Client: What is the target, and where does the binder sit on it?

Consultant: It is a glutaredoxin-like protein from an unclassified Coemansia. The modelled site spans strand residues, nearby loops and two helical stretches, mixing aromatic and aliphatic side chains with charged ones.

Client: The binder is a nanobody, numbered sequentially along its chain rather than by an antibody scheme.

Target sequence: MVAKRGAQRLMLTMFTHNRCQLCVHAKEALEHVRQQIPFDIKEVDIRKPGNEAWFEEYKHDVPVIHVNDEFLLWHRVDVAETVAKLQKIQESGSGQQSSAGPGDTRE

Starting nanobody: QVQLVESGGGLVQPRGSLRLSCAASGFTGSFNGLSWYRQAPGKEREMVSTILIKTGITNYSDSVKGRFTISRDNAKNTVYLHMNSLKPEDTAVYYCNAKGTRPSPWGQGTQVTVSS

In silico complex, binder last:
């Protein structure tokens, strides 16, 4: 199996609006997370035109964090817990599907 | 389209425990996570806990962290919410909802009542 952990790129999306206070705190916590595990991040303002579906889905839950386009967490970012979660996602995504053979029960 | 059915609610005394079940049927291969929500009378529905199917990663709201545990039985396509140390403020209808499929329909939920 490939042992190159640095080859996996984490892409986070933060769903937010108008600098809400929880969103500000989440961004600050994510900067601390980034000091321990690298990732790229983009923000989606759920109130901008074109984002109506995200608004309907997340209007009560912001900030919502996705990683690699999948839901991760909402509202509050605990730094240690989030680092652990991102590490687990990175490990699962890097080695899961490439070689092990699906019928192999030795795992 | 996936169908989710909640069960296991009931009346319980304070500091008691319950286990809720969310059984998935139909198109189960297309969602990547399950969330438990609750809605108390006169309040907005709130997300309580989430589990990601592939990794087993869990999340909890501050109000239930340390008391509730979400888990999945991979063999049964069922997600559980183990609720311990129940309080009257946990009284609500509890719903499960699929993540990764949009929009995901809501079921009827299961009522949890914690006597005061």
């Amino acid at each position: 199996m490939v042992a190159k952990r640095g080859a996996q790129r984490l892409m986070l999306t933060m769903f937010t609006h108008n600098r809400c206070q929880l969103c500000v705190h989440a961004k600050e916590a994510l900067e601390h997370v980034r000091q321990q595990i690298p990732f790229d991040i983009k923000e989606v303002d759920i109130r901008k035109p074109g984002n109506e579906a995200w608004f309907e889905e997340y209007k009560h839950d912001v900030p919502v964090i996705h990683v690699n386009d999948e839901f991760l967490l909402w509202h509050r970012v605990d730094v240690a817990e989030t680092v652990a979660k991102l590490q687990k996602i990175q490990e699962s995504g890097s080695g899961q599907q490439s070689s092990a053979g699906p019928g192999d029960t030795r795992e | 389209q996936v169908q989710l059915v909640e069960s296991g609610g009931g009346l319980v005394q304070p500091r008691g425990s319950l286990r809720l079940s969310c059984a998935a049927s139909g198109f189960t291969g297309s969602f990547n996570g399950l969330s438990w929500y609750r809605q108390a009378p006169g309040k907005e529905r709130e997300m309580v806990s989430t589990i990601l199917i592939k990794t087993g990663i869990t999340n909890y709201s501050d109000s239930v962290k340390g008391r509730f545990t979400i888990s999945r039985d991979n063999a049964k396509n069922t997600v559980y919410l183990h609720m311990n140390s129940l309080k009257p403020e946990d009284t609500a209808v509890y719903y499960c909802n699929a993540k990764g499929t949009r929009p995901s329909p809501w079921g009827q939920g299961t009522q949890v009542t914690v006597s005061s």

How do they meet?

Consultant: The binder's CDR2 lies against target Phe71 to Trp74 and the helix bearing Lys85, Lys88 and Ile89. Framework Asp62 and Lys65 form salt bridges with target Arg76 and Glu81. All structures and binding effects here are computed predictions, not measurements. Each variant is compared with the reference, the best design so far.

Client: What is the expected effect of L52D with N59S, both in CDR2?

Consultant: It is expected to diminish binding greatly. In the reference, binder Leu52 rests on target Phe71 and Leu72, while Asn59 touches target Leu73 and Trp74 and hydrogen-bonds to Lys85 and the Leu72 backbone. The variant has no reliable pose. A charge against greasy residues and a shortened hydrogen-bonding side chain could both hurt.

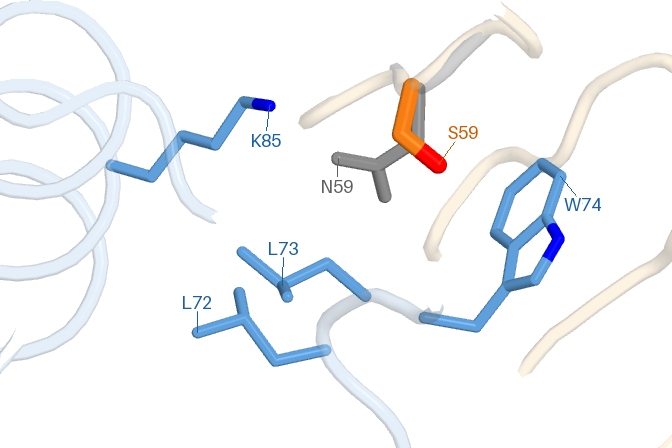
N59S, overlaid on the earlier pose near target Leu72, Leu73, Trp74 and Lys85, with the old side chain gray, the new orange and the target blue. The close-ups each come from a single predicted structure, whose polar contacts are dashed; the discussion ignores those that don't recur across predictions.

Client: What would you expect from T55S with I57L in CDR2?

Consultant: Weaker binding, probably. Binder Thr55 makes a backbone hydrogen bond to target Lys88 and leans on Ile89, whereas serine only grazes Lys88 and Ser94. Leucine keeps Ile57's contacts with target Lys85, Lys88 and Ile89, so threonine's lost methyl is the more visible suspect.

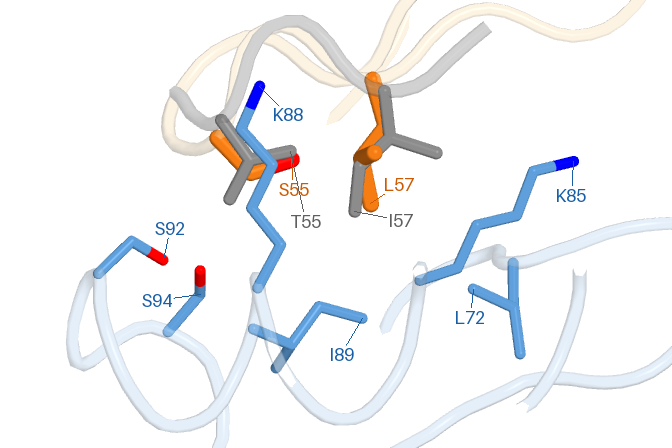
T55S and I57L near target Lys85, Lys88 and Ile89.

Client: What happens to binding with T50W and T55W in CDR2?

Consultant: It likely goes down. Binder position 50 adds target Trp74 to its Phe71 contact, and Trp55 reaches Ser92 but lacks the Lys88 hydrogen bond. Framework Tyr37 gains a bond to target Asp61, yet binder Ile57 loses Ile89, and Asn59 loses Leu73 and its Leu72 bond. The big rings may pry CDR2 away.

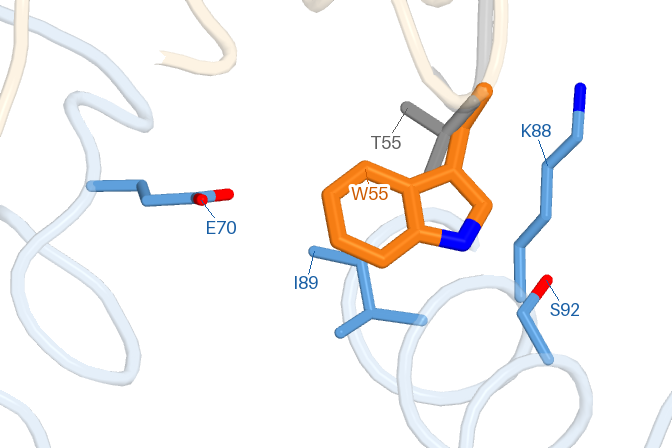
T55W near target Lys88, Ile89 and Ser92.

Client: Does L52Y with T55W reduce the binder's hold?

Consultant: Yes, the predicted hold is reduced. Binder Tyr52 leaves target Phe71 and Leu72 to hydrogen-bond with Glu70. Trp55 keeps the Lys88 bond and adds one to Ser92, but gives up Ile89. The new polar bonds apparently don't repay the lost hydrophobic packing.

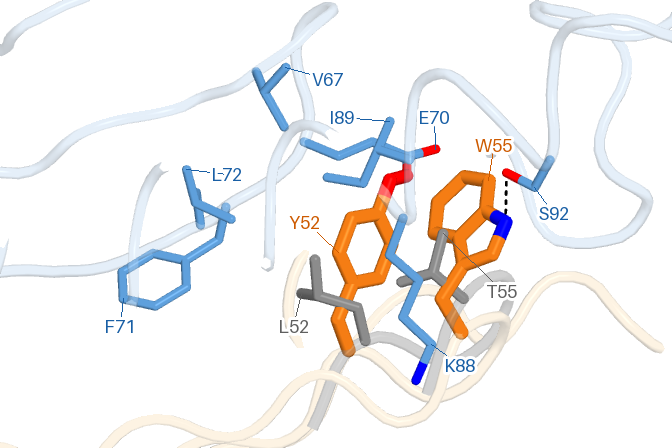
L52Y and T55W near target Glu70, Phe71, Leu72, Lys88 and Ser92.

Client: How does T58V in CDR2 with T101I in CDR3 fare?

Consultant: It fares far better in the prediction and becomes the reference. Binder position 58 only brushes target Lys85 before and after, and 101 has no lasting contact either way. The contacts don't explain this gain.

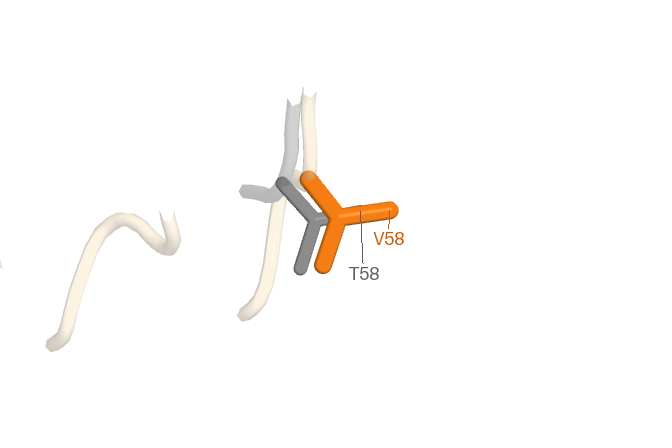
T58V, with no target residue near enough to show.

Client: What is the expected effect of V58T with R102V in CDR3?

Consultant: It is expected to enhance binding, so both swaps carry forward. The restored Thr58 still just brushes target Lys85. Binder Arg102 hardly reaches target Trp54, whereas valine settles against Ala53 and Trp54. A compact hydrophobic side chain plausibly suits that patch, though the swaps aren't separated.

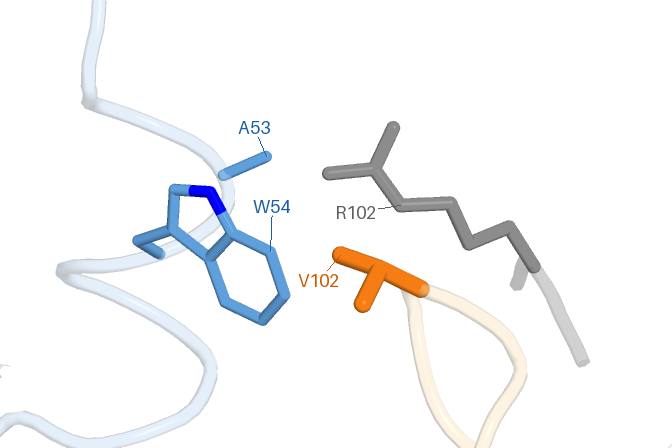
R102V beside target Ala53 and Trp54.

Client: What would you expect from K99Y with S104H in CDR3?

Consultant: Much weaker binding, likely. Binder position 99 moves from target Phe71 to Tyr58. Ser104 hydrogen-bonds to target Glu57 through both backbone and side chain, while histidine scarcely meets it. Binder Leu52 also loses target Leu72, and Thr55 loses Ile89, suggesting the disturbance spreads to CDR2.

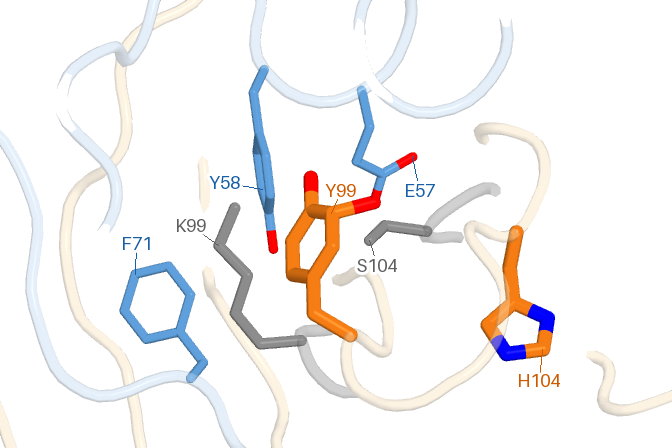
K99Y and S104H near target Glu57, Tyr58 and Phe71.

Client: What happens with L52V and S104Y?

Consultant: Binding likely drops sharply, and no dependable pose emerges. Valine may be too short to reach target Phe71 and Leu72 as leucine does, and tyrosine too large to take serine's place at target Glu57.

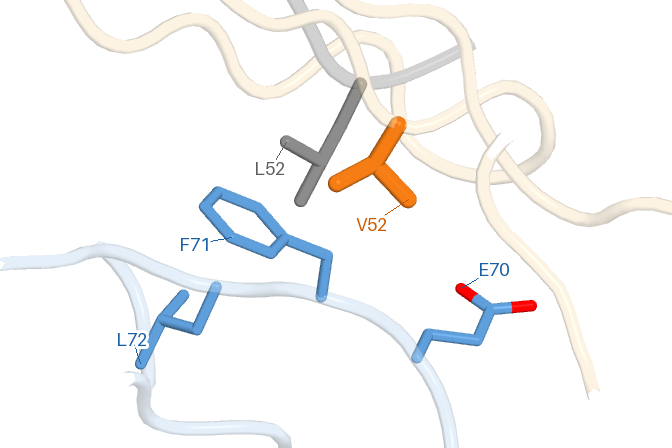
L52V near target Glu70, Phe71 and Leu72.

Client: Does L52W with V102I reduce the hold?

Consultant: Yes, the modelled hold is greatly reduced. Binder Trp52 trades target Phe71 and Leu72 for Val67, Ile89 and Glu70, hydrogen-bonding to the last. Ile102 keeps target Trp54 but not Ala53, and binder Lys65 loses its salt bridge to Glu81. Like tyrosine, tryptophan seems not to fit leucine's spot.

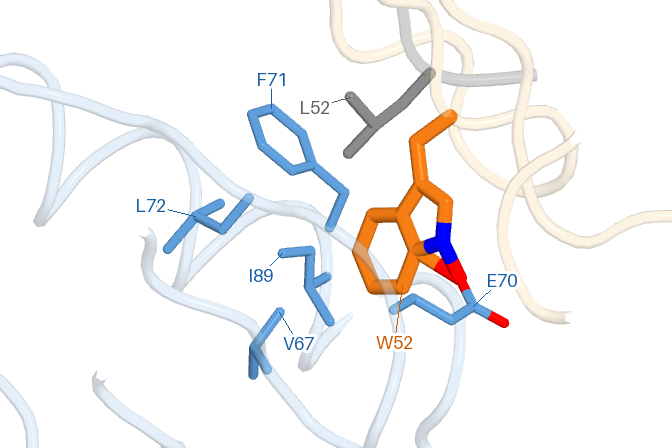
L52W among target Val67, Glu70, Phe71, Leu72 and Ile89.

Client: How does I57K with S104R fare?

Consultant: Far worse by prediction, with no credible pose. Binder Ile57 lies against target Lys85, Lys88 and Ile89, where another lysine could be repelled. Arginine might seem to suit target Glu57, but probably cannot copy serine's close hydrogen bonds.

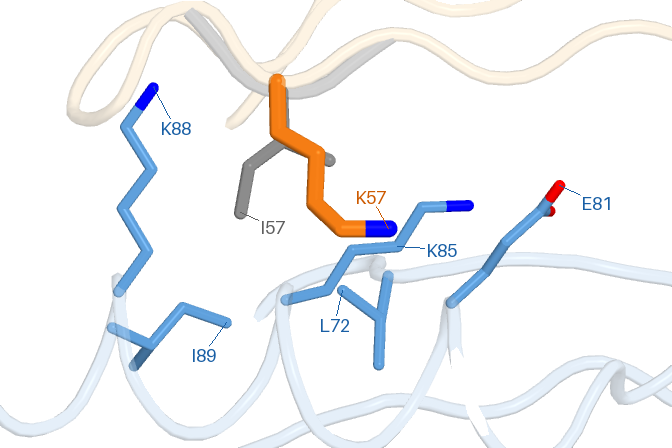
I57K, overlaid on the earlier pose near target Lys85, Lys88 and Ile89.

Client: What is the expected effect of V102T with S104N?

Consultant: It is expected to diminish binding. Neither new residue keeps a steady contact, so the hold on target Ala53, Trp54 and Glu57 lapses, as does binder Tyr37's bond to Asp61. Threonine has valine's shape but is more polar, which may suit that patch poorly, and asparagine may be too long.

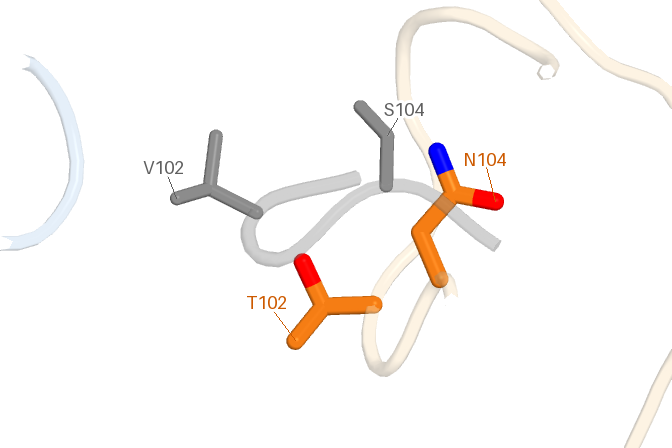
V102T and S104N, with the old binder overlaid on the new pose and no target residue near enough to show.

Client: What would you expect from N59F with P103T in CDR3?

Consultant: Much weaker binding, probably, and the pose is unresolved. Phenylalanine cannot make binder Asn59's side-chain hydrogen bonds to target Leu72 and Lys85. Pro103 only skims target Glu57, but its rigidity may help shape the loop.

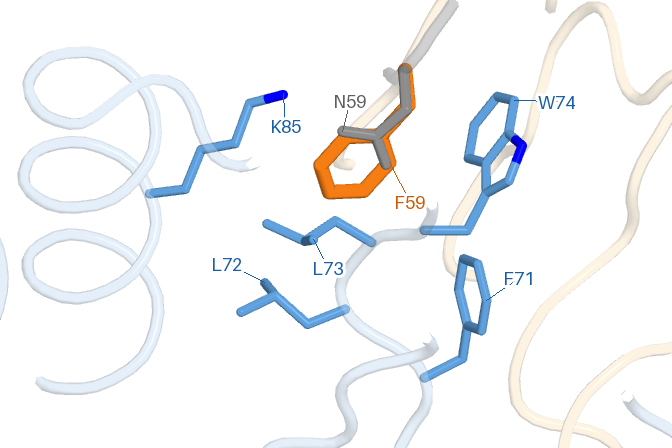
N59F near target Leu72, Leu73, Trp74 and Lys85.

Client: What happens with G33A in CDR1 and I101S?

Consultant: Binding likely goes up, and this becomes the reference. Binder Gly33 has no steady contact, but alanine's methyl meets target Phe71, which Leu52 now leaves. Position 101 gives up a faint touch on target Glu57, while Val102 gains contact there. Filling a small gap beside the ring may help, though either swap could be responsible.

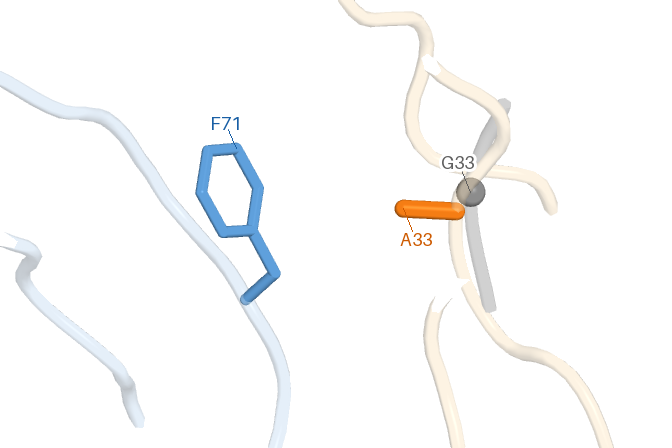
G33A beside target Phe71.

Client: Does T55I with K99W reduce the hold?

Consultant: Yes, the predicted hold is much reduced. Binder Ile55 keeps threonine's contacts with target Lys88 and Ile89, but Trp99 abandons Phe71 for Glu57 and Tyr58. Binder Tyr37 loses target Asp61, and Leu52 loses Leu72. That casts more suspicion on the ring at 99.

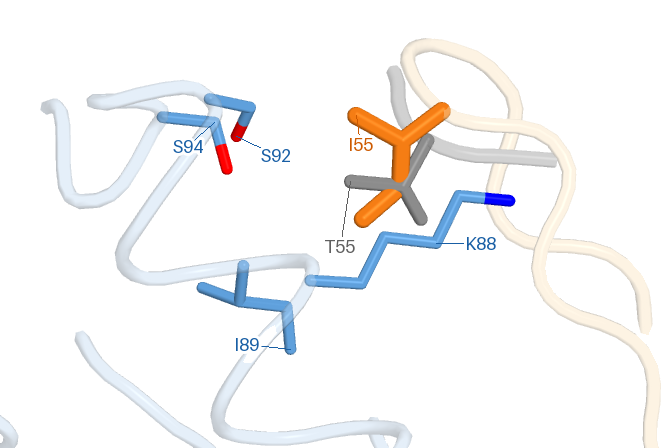
T55I near target Lys88, Ile89 and Ser92.

Client: How does N32V in CDR1 with K99L fare?

Consultant: It is predicted to fare far worse. Binder positions 32 and 99 still touch target Glu70 and Phe71 respectively, but the pose shifts, parting binder Ala33 from Phe71 and Tyr37 from Asp61. Both swaps remove polar groups near an acidic surface, which may matter.

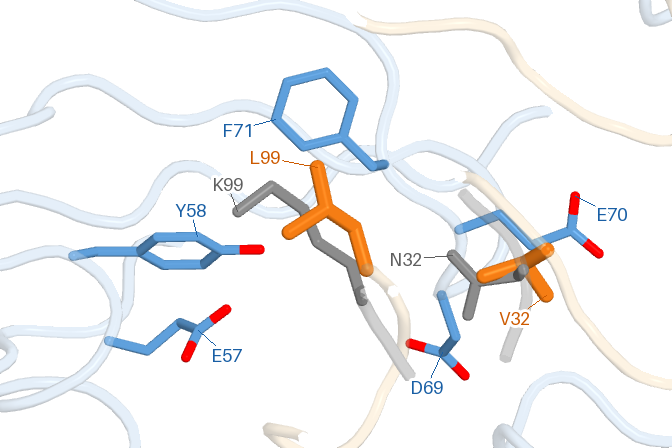
N32V and K99L near target Glu57, Glu70 and Phe71.

Client: What is the expected effect of I57T with S104L?

Consultant: It is expected to diminish binding greatly. Binder Thr57 retains only target Lys85, and Leu104 cannot sustain the Glu57 bonds. Binder Thr55 lets go of Lys88 and Ile89, and framework Glu44 loses its bond to target His60. New links from binder Met47 to Asp61, Leu52 to Phe71 and Lys99 to Glu57 apparently don't compensate.

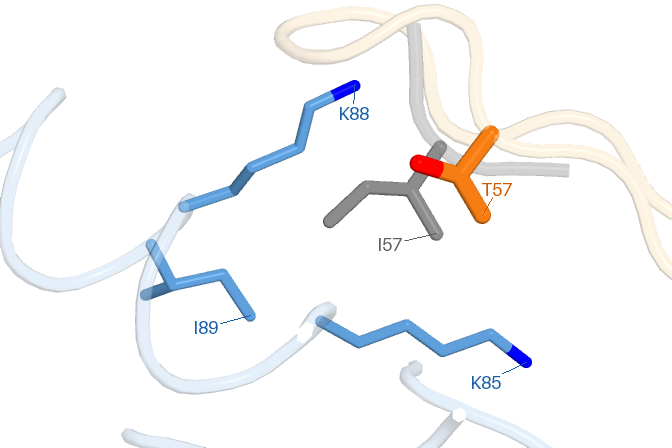
I57T near target Lys85, Lys88 and Ile89.

Client: What would you expect from I57F with P103V?

Consultant: Much weaker binding, likely. Binder Phe57 touches the same helix residues as isoleucine, and Val103 loses proline's slight contact with target Glu57. The pose moves: binder Lys99 gains a salt bridge to Glu57, but Thr55 loses Lys88 and Ile89, and Val102 loses Ala53. Extra bulk or a looser CDR3 could be the cause.

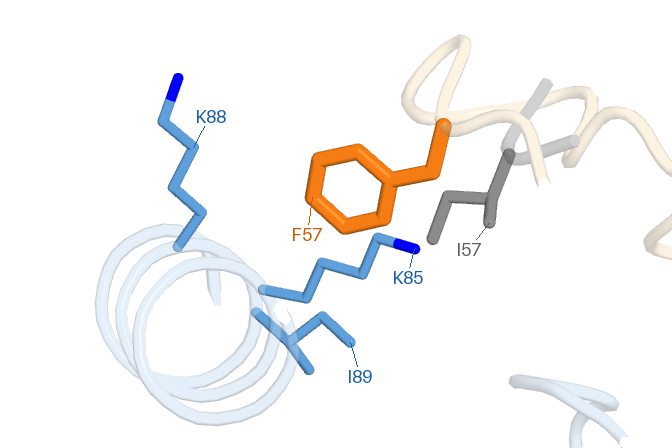
I57F near target Lys85, Lys88 and Ile89.

Client: What happens with N32F and S104D?

Consultant: Binding likely falls steeply, with no trustworthy pose. Phenylalanine may crowd target Glu70, where binder Asn32 rests, and aspartate would put a negative charge beside target Glu57.

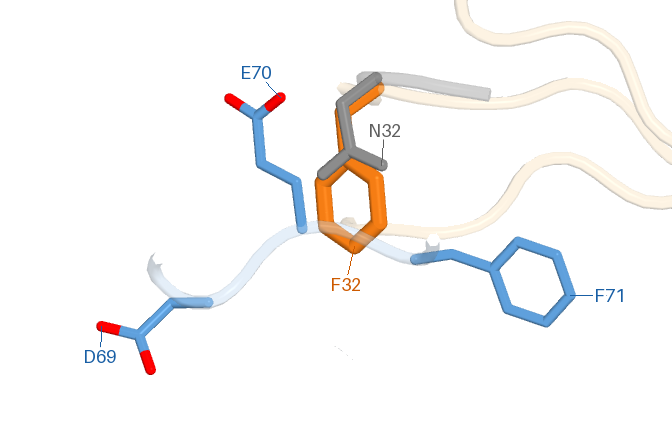
N32F near target Asp69, Glu70 and Phe71.

Client: Which design is best overall?

Consultant: The one carrying G33A, T101S and R102V relative to the start. It is predicted to bind far better, with a confidently modelled interface.

Final nanobody: QVQLVESGGGLVQPRGSLRLSCAASGFTGSFNALSWYRQAPGKEREMVSTILIKTGITNYSDSVKGRFTISRDNAKNTVYLHMNSLKPEDTAVYYCNAKGSVPSPWGQGTQVTVSS

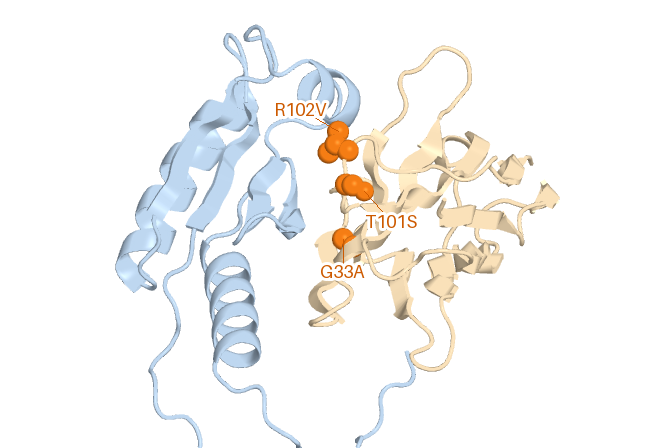
The final complex, with the target pale blue, the binder pale orange and side chains that differ from the start as orange spheres.

Client: So what does this target want from a binder?

Consultant: The predictions favor a close fit with modest side chains, though the paired swaps leave each preference an inference. In CDR2, they favor Leu52 on target Leu72, Thr55 and Ile57 against the Lys88 and Ile89 stretch, and Asn59 bonding to the Leu72 backbone and Lys85. Around target Phe71, they favor small Ala33 and Thr50, plus Lys99. In CDR3, they favor compact, hydrophobic Val102 on target Ala53 and Trp54, and Ser104's small hydroxyl side chain at Glu57.

Binder Asn32 and Lys54 meet target Glu70, the latter through a salt bridge. The framework, left unchanged throughout, contributes Met47 packing and polar links from Tyr37, Glu44, Asp62 and Lys65 to target Asp61, His60, Arg76 and Glu81.

The predictions disfavor new aromatic rings at these contact positions, like charges side by side, replacing Ser104, and trading hydrophobic packing for a hydrogen bond at the edge of the site.